# Fitting a helical minibinder to the GTPase RsgA

This site on RsgA poses a problem of mixed chemistry. Hydrophobic side chains on its strands and helices lie beside acidic and basic ones, so a binder must cover the greasy patches without burying a charge that has no partner. The target is the small ribosomal subunit biogenesis GTPase RsgA from Gammaproteobacteria, and the binder is a 68-residue minibinder with three helices.

Target sequence: MKTNKRAQHTKKEQQKLLKGRIIAHLGKALIVEDEQGRTARCKKRTQLQQPAVGDYVEWIKTEDDAGRVENVLERRSLLSRPAKNGQTRPVAANLDQIVIIIAVKPTIDPLLLDQYLIVCEFQEIKPLIVLNKVDLLDEGSRKSTDELILLYRNLSYEVIEVSAVEKSGLDKLRKRLKNETSILVGQSGVGKSTITNSLLPDLDLQTKALSTASGLGKHTTTSSTLYKLPEGGDIIDSPGVNIFGLAHITEQNLAYGYREIKHLAEHCKYSNCLHLKEPKCAVKDAVETGDVSKKRYLRYLKLRDKLAY

Starting binder: MDPRELLRELLRELYRRIEEEDREEHVQEIRIFFIHDLFRFRREGRLEDFEEYIRRKFRRFIRRYVLR

Backbone model:
């Protein structure tokens, strides 16, 4: 006598388990891209752990352009942001690098740049600094900008200088994006969308189409999506990832986000040294000798004060 | 057809058919598959087939998730 278990097994064997990647998370639905680049709208099971853009999944096709996600596969990285009640929300999974866009205009904010880099250190995701709008450098700004960039290069951070307007430096950026899954971040006005549009021609078509239709342009996208680059690699476009916050970083562990400080912190006399007023502080000694930049140390102190209160 | 005009046409059709509360998510979904399929058809050298394809995909979307 055949059981329901046997009949269910037979039906399940007819439903091929496919591999795909989540390219968008739309609250009620997931958009999954298959190996041929075709997309399907997928339902998710209630118990599925918080799927994120960039997740690799096993899914079942139910109709043309439709399916159901069955499993989220093991992640190699996860970028999260703070949510209400001390919880975190996934932003993107399986990132290889975070592209931090700064610009000649608006004036570079090194404290904000440090915050991005600290998050990259804690989450163990490779940073890439992109200085945009280098066509705007003049004699007044060139020296100070070059000195700032050299500081980060001496810490082994990679910096690529570009002008999206003059299309300089973009080939080097494309090479660094090849074979990588990257997310682009930066404050308003740095030219993130201009760079993104140079990498993905016609991406701005949806913005222009909405801006000319009555009422449509008022509803900006609230979801992120993953796009394949023509030359290889992927980028995640996320409108909500301009500010990470330091919610999981404390005044006690902040120093580990600074490459040049974390090694020295082990040599302070006191294991709970905050590198402020404590005697026999290896970090402060290194600031005195110049082995640690005074400007970076002062920014460490400023961020520590913000975390204290 | 200009992809910009095509997308605008599809979004106007969507706005005629949906309630305000669901509009944002459906707009984002259409934008996502439109752009992804546009990029795919460009990569495959099949742009002349894109309009017919995307109109069929849009109609399936409307039937399945908008009209019940």
């Amino acid at each position: 006598m055949k059981t329901n278990k046997r009949a269910q097994h037979t039906k399940k064997e007819q439903q091929k388990l496919l591999k795909g990647r989540i390219i968008a998370h739309l609250g009620k639905a997931l958009i999954v891209e298959d190996e041929q680049g075709r997309t399907a709208r997928c339902k998710k099971r209630t118990q599925l752990q918080q799927p994120a853009v960039g997740d690799y999944v096993e899914w079942i096709k139910t109709e043309d352009d439709a399916g159901r996600v069955e499993n989220v596969l093991e992640r190699r990285s996860l970028l999260s942001r703070p949510a209400k009640n001390g919880q975190t929300r996934p932003v993107a999974a399986n990132l290889d690098q975070i592209v931090i866009i700064i610009a000649v205009k608006p004036t570079i904010d090194p404290l904000l740049l440090d915050q991005y880099l600290i998050v990259c250190e804690f989450q163990e995701i490779k940073p890439l600094i992109v200085l945009n709008k280098v066509d705007l450098l003049d004699e007044g700004s060139r020296k100070s900008t070059d000195e700032l960039i050299l500081l980060y290069r001496n810490l082994s951070y990679e910096v690529i200088e570009v002008s999206a307007v003059e299309k300089s430096g973009l080939d080097k950026l494309r090479k660094r994006l090849k074979n990588e899954t990257s997310i682009l971040v930066g404050q308003s006005g740095v030219g993130k969308s201009t760079i993104t549009n140079s990498l993905l021609p016609d991406l701005d078509l949806q913005t222009k189409a909405l801006s000319t239709a009555s009422g449509l342009g008022k509803h900006t996208t609230t979801s992120s999506t993953l796009y394949k680059l023509p030359e290889g690699g992927d980028i995640i476009d996320s409108p909500g990832v301009n500010i990470f916050g330091l919610a999981h970083i404390t005044e006690q562990n902040l120093a580990y986000g600074y490459r040049e400080i974390k090694h020295l912190a082990e040599h302070c006399k006191y294991s709970n040294c905050l590198h402020l007023k404590e005697p026999k502080c290896a970090v402060k000694d290194a600031v005195e000798t110049g082995d640690v930049s005074k400007k970076r140390y002062l920014r460490y102190l400023k961020l520590r004060d913000k975390l204290a209160y | 057809m200009d992809p910009r005009e095509l997308l605008r046409e599809l979004l106007r059709e969507l706005y005629r058919r949906i309630e305000e509360e669901d509009r944002e998510e459906h707009v984002q979904e259409i934008r996502i598959f439109f752009i992804h399929d546009l990029f795919r058809f460009r990569r495959e050298g099949r742009l002349e087939d894109f309009e017919e394809y995307i109109r069929r995909k849009f109609r399936r979307f409307i039937r399945r998730y908008v009209l019940r």

All structures and binding outcomes here are computed predictions, not measurements. Each mutant is made from, and compared with, the baseline, meaning the best design so far. Changes always refer to binder residues.

## 1. E29N and F61L

Together, E29N and F61L are predicted to strongly disfavor binding. In the baseline, E29 on helix 2 lies against target L26 and I31 and forms a salt bridge with target R41, while F61 on helix 3 only grazes that arginine.

The mutant cannot be placed reliably on the target, so there are no new contacts to read. Asparagine is shorter than glutamate and uncharged, making the lost salt bridge a plausible cause, though F61L may contribute. Neither change is kept.

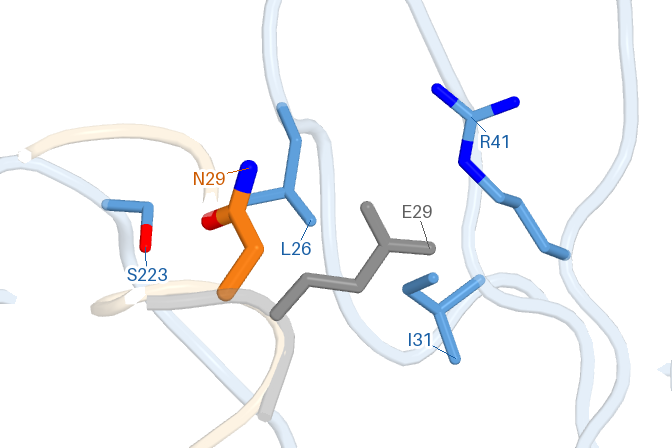
E29N overlaid on the earlier pose, with the old side chain gray, the new one orange, and target L26, I31 and R41 blue. Dashes in these pictures mark polar contacts in a single prediction; only those that persist from model to model count as bonds in the text.

## 2. L7I and K57E

Relative to the baseline, the L7I and K57E mutant is expected to bind far worse. L7 on helix 1 rests against target Q206 and A209. K57 on helix 3 hydrogen-bonds to target T39 and touches target D65.

No dependable pose emerges. A glutamate beside D65 could repel it, and β-branched isoleucine suits a helix less well than leucine, but these effects cannot be separated. The baseline stands.

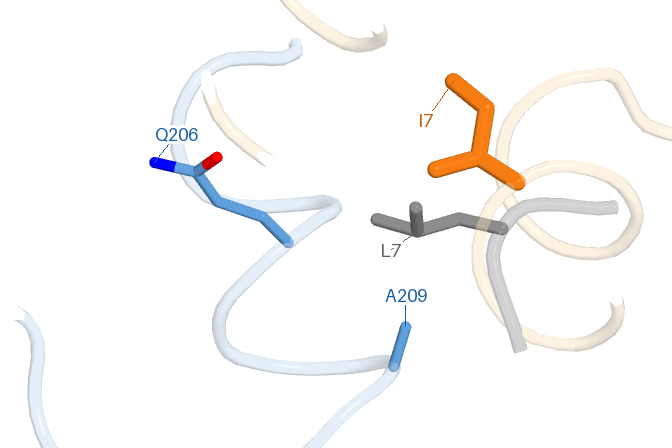
L7I overlaid on the earlier pose, beside target Q206 and A209.

## 3. Y15F, D22E, E24S and F39Y

If the binder takes on Y15F, D22E, E24S and F39Y, its predicted engagement with the target is impaired. F39 on helix 2 nestles among target L200, D202, L203 and Y227, whereas tyrosine keeps only D202, perhaps because its hydroxyl fits poorly there. On the same helix, S24 loses the glutamate's hydrogen bond to target H219, and position 22 has no lasting contact either way.

On helix 1, F15 retains target L216 and adds S214. The binder shifts, bringing its F33 onto the target strands while its L7 loses contact. The changes are dropped.

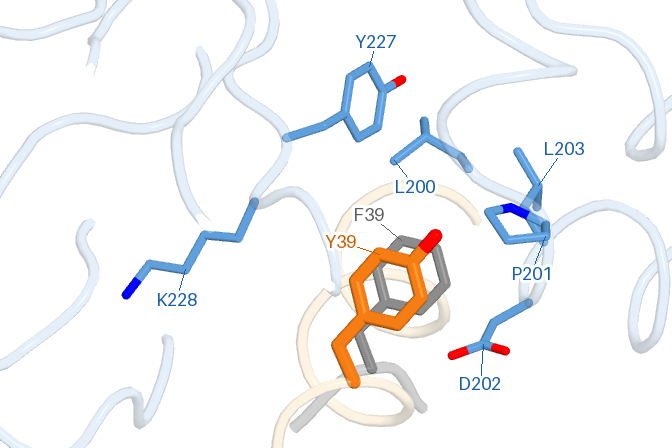
F39Y with target L200, D202, L203 and Y227.

## 4. E24R, L38V, R43I and Y53F

Modelling suggests that E24R, L38V, R43I and Y53F together severely hinder recognition of the target. E24R reverses the charge of the side chain bonded to target H219. Binder L38 and Y53 merely brush target L205 and D65, respectively, so changing them might act through the binder's own fold.

R43I removes a positive charge near target K228, which looks helpful on paper, yet the mutant finds no convincing placement and is discarded.

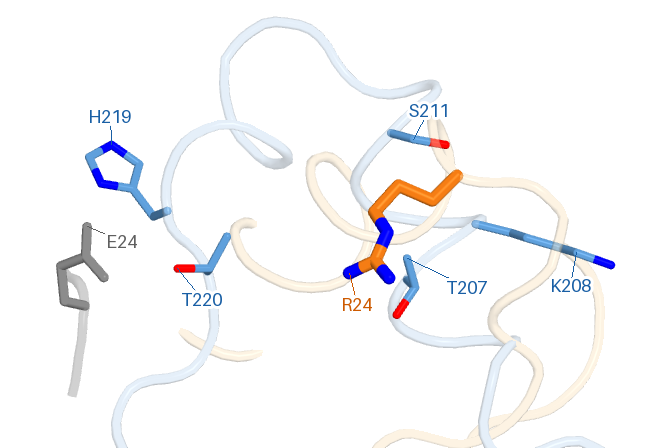
E24R overlaid on the earlier pose, near target K208, S211 and H219.

## 5. P3L, R8H, F33Y and K57E

The mutant carrying P3L, R8H, F33Y and K57E is predicted to be a far worse binder than the baseline. R8 on helix 1 lies along target A209 and A213 and hydrogen-bonds to T212, a reach that histidine may lack. Binder P3 and F33 make only marginal contact.

The pose is again unresolved, and nothing is kept. Both mutants containing K57E fare badly, which fits repulsion from target D65 without proving it.

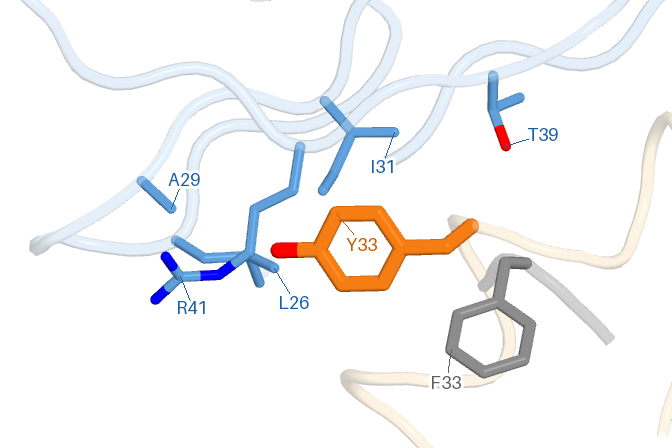
F33Y overlaid on the earlier pose, near target I31, T39 and R41.

## 6. P3T and K57R

Computed binding after P3T and K57R is far worse than that of the baseline. P3, at the start of helix 1, hardly reaches target L205, and arginine preserves the positive charge that K57 presents to target T39 and D65.

The old contacts do not explain so large a loss, and the mutant gives no trustworthy pose. The starting design remains the baseline.

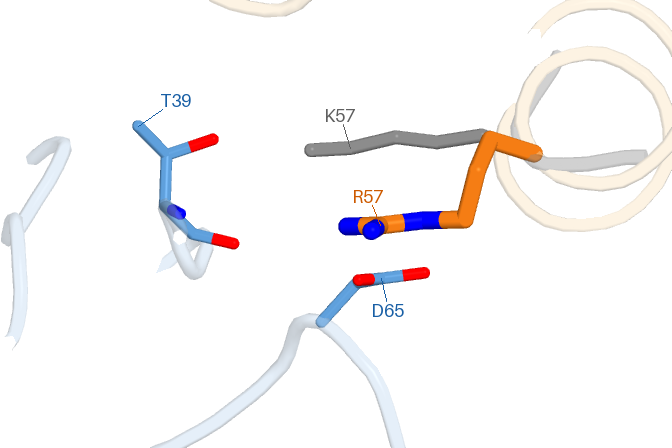
K57R overlaid on the earlier pose, beside target T39 and D65.

## 7. F39H

F39H, within the binding face of helix 2, is predicted to favor binding. The phenylalanine's contacts with target L200, D202, L203 and Y227 give way to histidine lying against target K228. Elsewhere, binder I32 gains target T225 and binder K57 forms a salt bridge with target D65, although helix 1 loses some contacts.

A lone change can take the credit. The smaller, more polar ring may suit these charged surroundings better than phenylalanine or tyrosine. This mutant becomes the baseline.

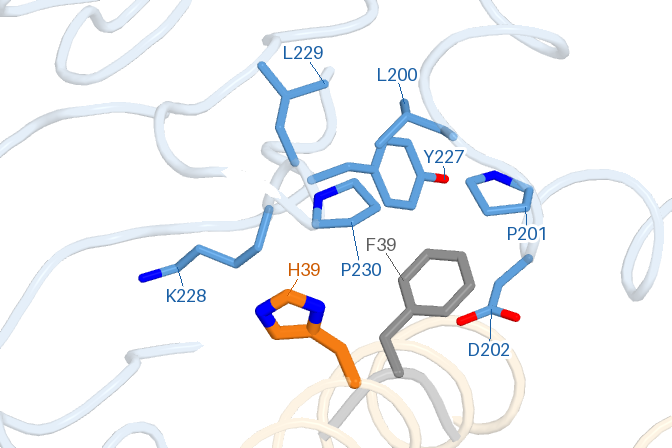
F39H with target L200, D202, Y227 and K228.

## 8. Q28R and K57R

Compared with the new baseline, the Q28R and K57R mutant is expected to bind better. Position 28 on helix 2 trades a glancing contact with target L26 for one with L216. R57 keeps the lysine's hydrogen bonds to target T39 and its salt bridge with D65.

The gains appear on helix 1, where R4 now bonds to the target's P201 backbone and pairs with D202, while helix 2 gives up some contacts. Both changes are carried forward. Notice that K57R also appears in mutant 6, so that failure does not rule out arginine here.

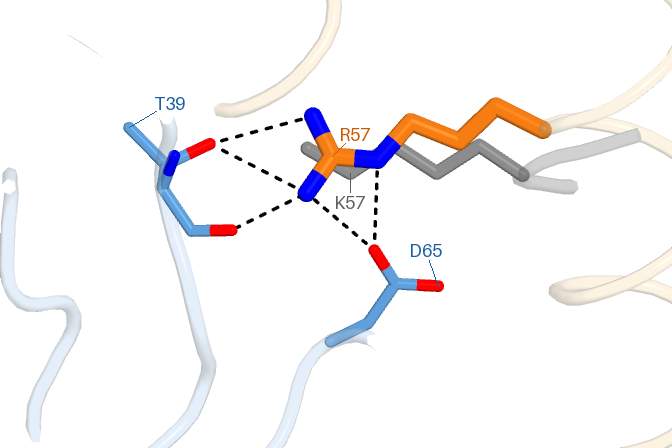
K57R with target T39 and D65.

## 9. I35L and H36Y

With I35L and H36Y on helix 2, engagement with the target is predicted to be roughly preserved. L35 keeps target D202, L205 and Y227 but loses L203. Y36 retains target I23 and the hydrogen bond to the L226 backbone, exchanging Y227 for E33, T39 and K228.

Binder I32 also loses target A24, so gains and losses may cancel. The baseline is unchanged.

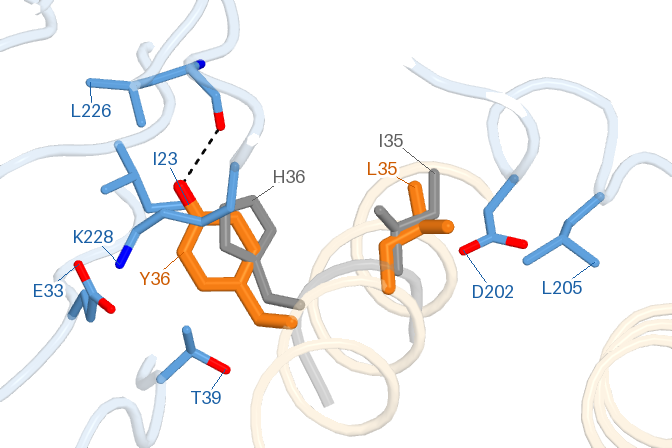
H36Y and I35L with target I23, E33, D202, L205 and L226.

## 10. R8M, F33H, I35L and H36Y

The model suggests that R8M, F33H, I35L and H36Y together enhance recognition of the target. M8 gives up the arginine's salt bridge with target D204 but spreads across L205, K208 and A209, as suits a flexible, nonpolar side chain. H33 on helix 2 keeps target I31, T39 and A40, loses R41, and adds a hydrogen bond to T39 that a phenyl ring cannot make.

L35 and Y36 behave much as in mutant 9. That pair alone is neutral, so the gain probably requires R8M, F33H or both. All four enter the baseline.

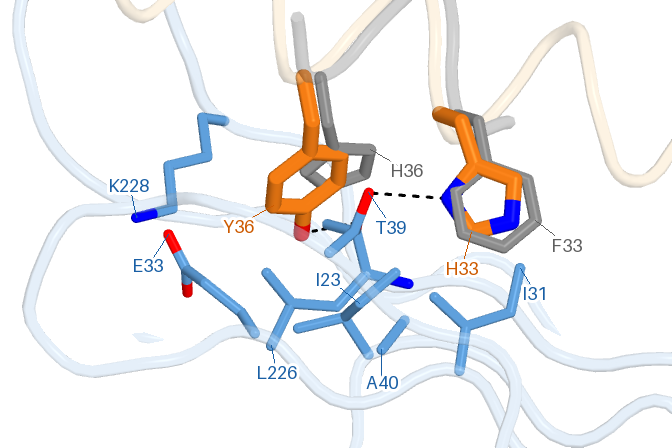
H36Y and F33H with target I23, I31, T39, A40 and L226.

## 11. L11M, E29Q, L35H and H39K

The L11M, E29Q, L35H and H39K mutant is modelled as a far worse binder than the baseline. With no credible pose, only the old contacts offer clues. E29Q removes the charge paired with target R41, and L35H puts a polar ring where leucine meets target L205 and Y227.

H39K brings a positive charge toward target K228, while L11M alters a helix 1 contact with target L205. Any of these could matter, and none is kept.

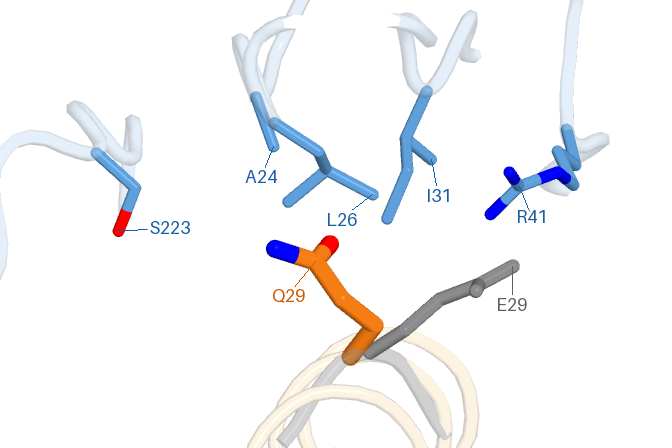
E29Q overlaid on the earlier pose, near target L26, I31 and R41.

## 12. Y36Q and R57L

After Y36Q and R57L, predicted binding falls far below that of the baseline. Q36 still bonds to the target's L226 backbone but loses the ring's contacts with E33 and K228. L57 can neither hydrogen-bond to target T39 through its side chain nor pair with D65.

The binder shifts, and its R4 loses its links to target P201, D202 and D204. Either change could be responsible, and the baseline stays.

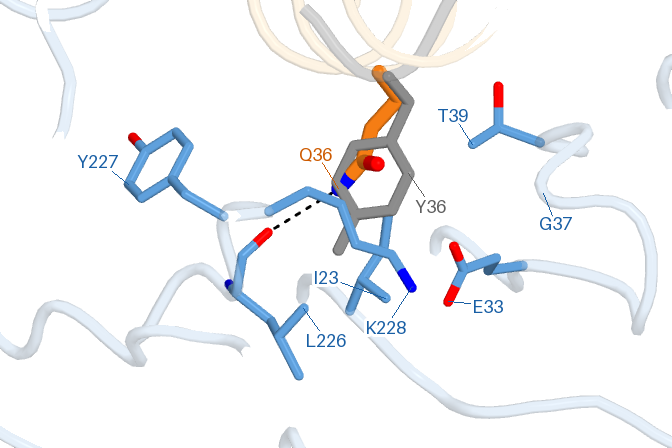
Y36Q with target I23, E33, T39, L226 and K228.

## 13. E24Q

E24Q on helix 2 has an essentially neutral influence on predicted binding. Glutamine keeps the contact with target L216 and adds a hydrogen bond to the S214 backbone, while binder R12 and R40 lose some contact elsewhere. The negative charge seems dispensable in this baseline, but the change is not adopted.

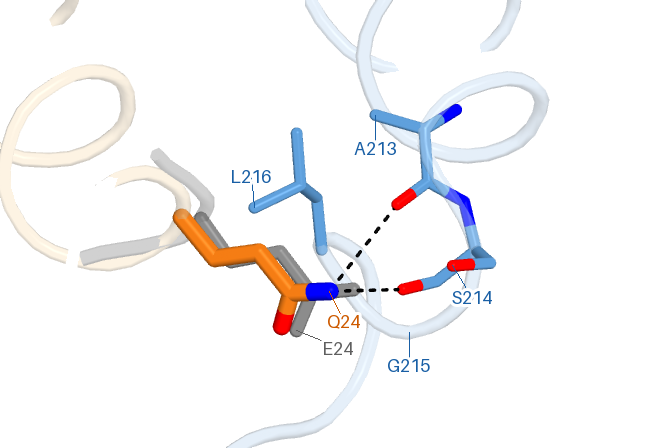
E24Q with target S214 and L216.

## 14. R28Q and L35W

Against the baseline, the R28Q and L35W mutant is expected to bind worse. Q28 settles against target L26, whereas arginine only skims Q206. W35 reaches target P201, Q206 and K228 but loses L205.

The pose moves, and binder M8 also leaves target L205. The bulky indole may displace helix 1 from its site, although R28Q could share the blame. Neither change is kept.

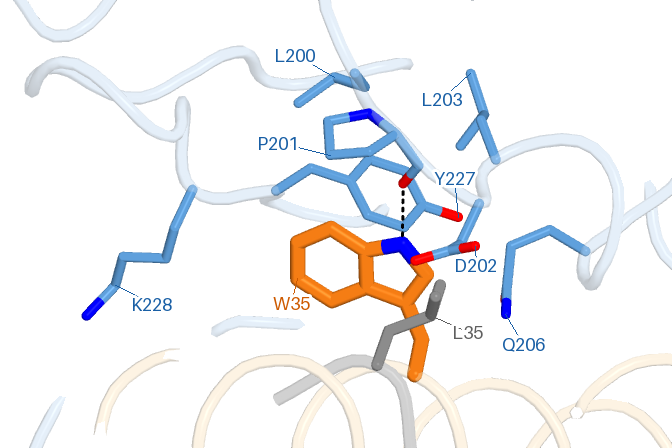
L35W with target P201, D202, Q206, Y227 and K228.

## The resulting design

Mutant 10 is the best overall and is predicted to bind far better than the start, with a confidently modelled interface. It carries R8M, Q28R, F33H, I35L, H36Y, F39H and K57R.

Final binder: MDPRELLMELLRELYRRIEEEDREEHVREIRIHFLYDLHRFRREGRLEDFEEYIRRRFRRFIRRYVLR

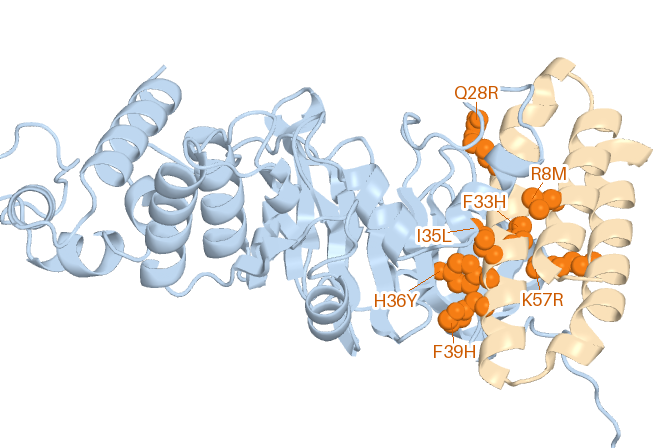
The final complex, with the target pale blue, the binder pale orange, and side chains that differ from the start as orange spheres.

## What this target wants

The predictions favor an interface centred on helix 2. Medium-sized aliphatic side chains at binder positions 32 and 35 cover target I31, L205 and Y227. Polar rings at 33 and 36 combine packing with hydrogen bonds to target T39 and the L226 backbone. Histidine at 39, beside target K228, is the only improvement isolated as a single change.

Around this core, the models favor complementary charges: binder E29 for target R41, R4 and R42 for target D202, and basic residues at 57, 60 and 64 for target D65 and E63. Nonpolar side chains at binder positions 7, 8 and 11 gather around target L205.

The predictions argue against neutralizing position 29, removing the positive charge at 57, losing the ring at 36, or placing a bulky or polar ring at 35. Each of these cautions is an inference from mutants with several changes.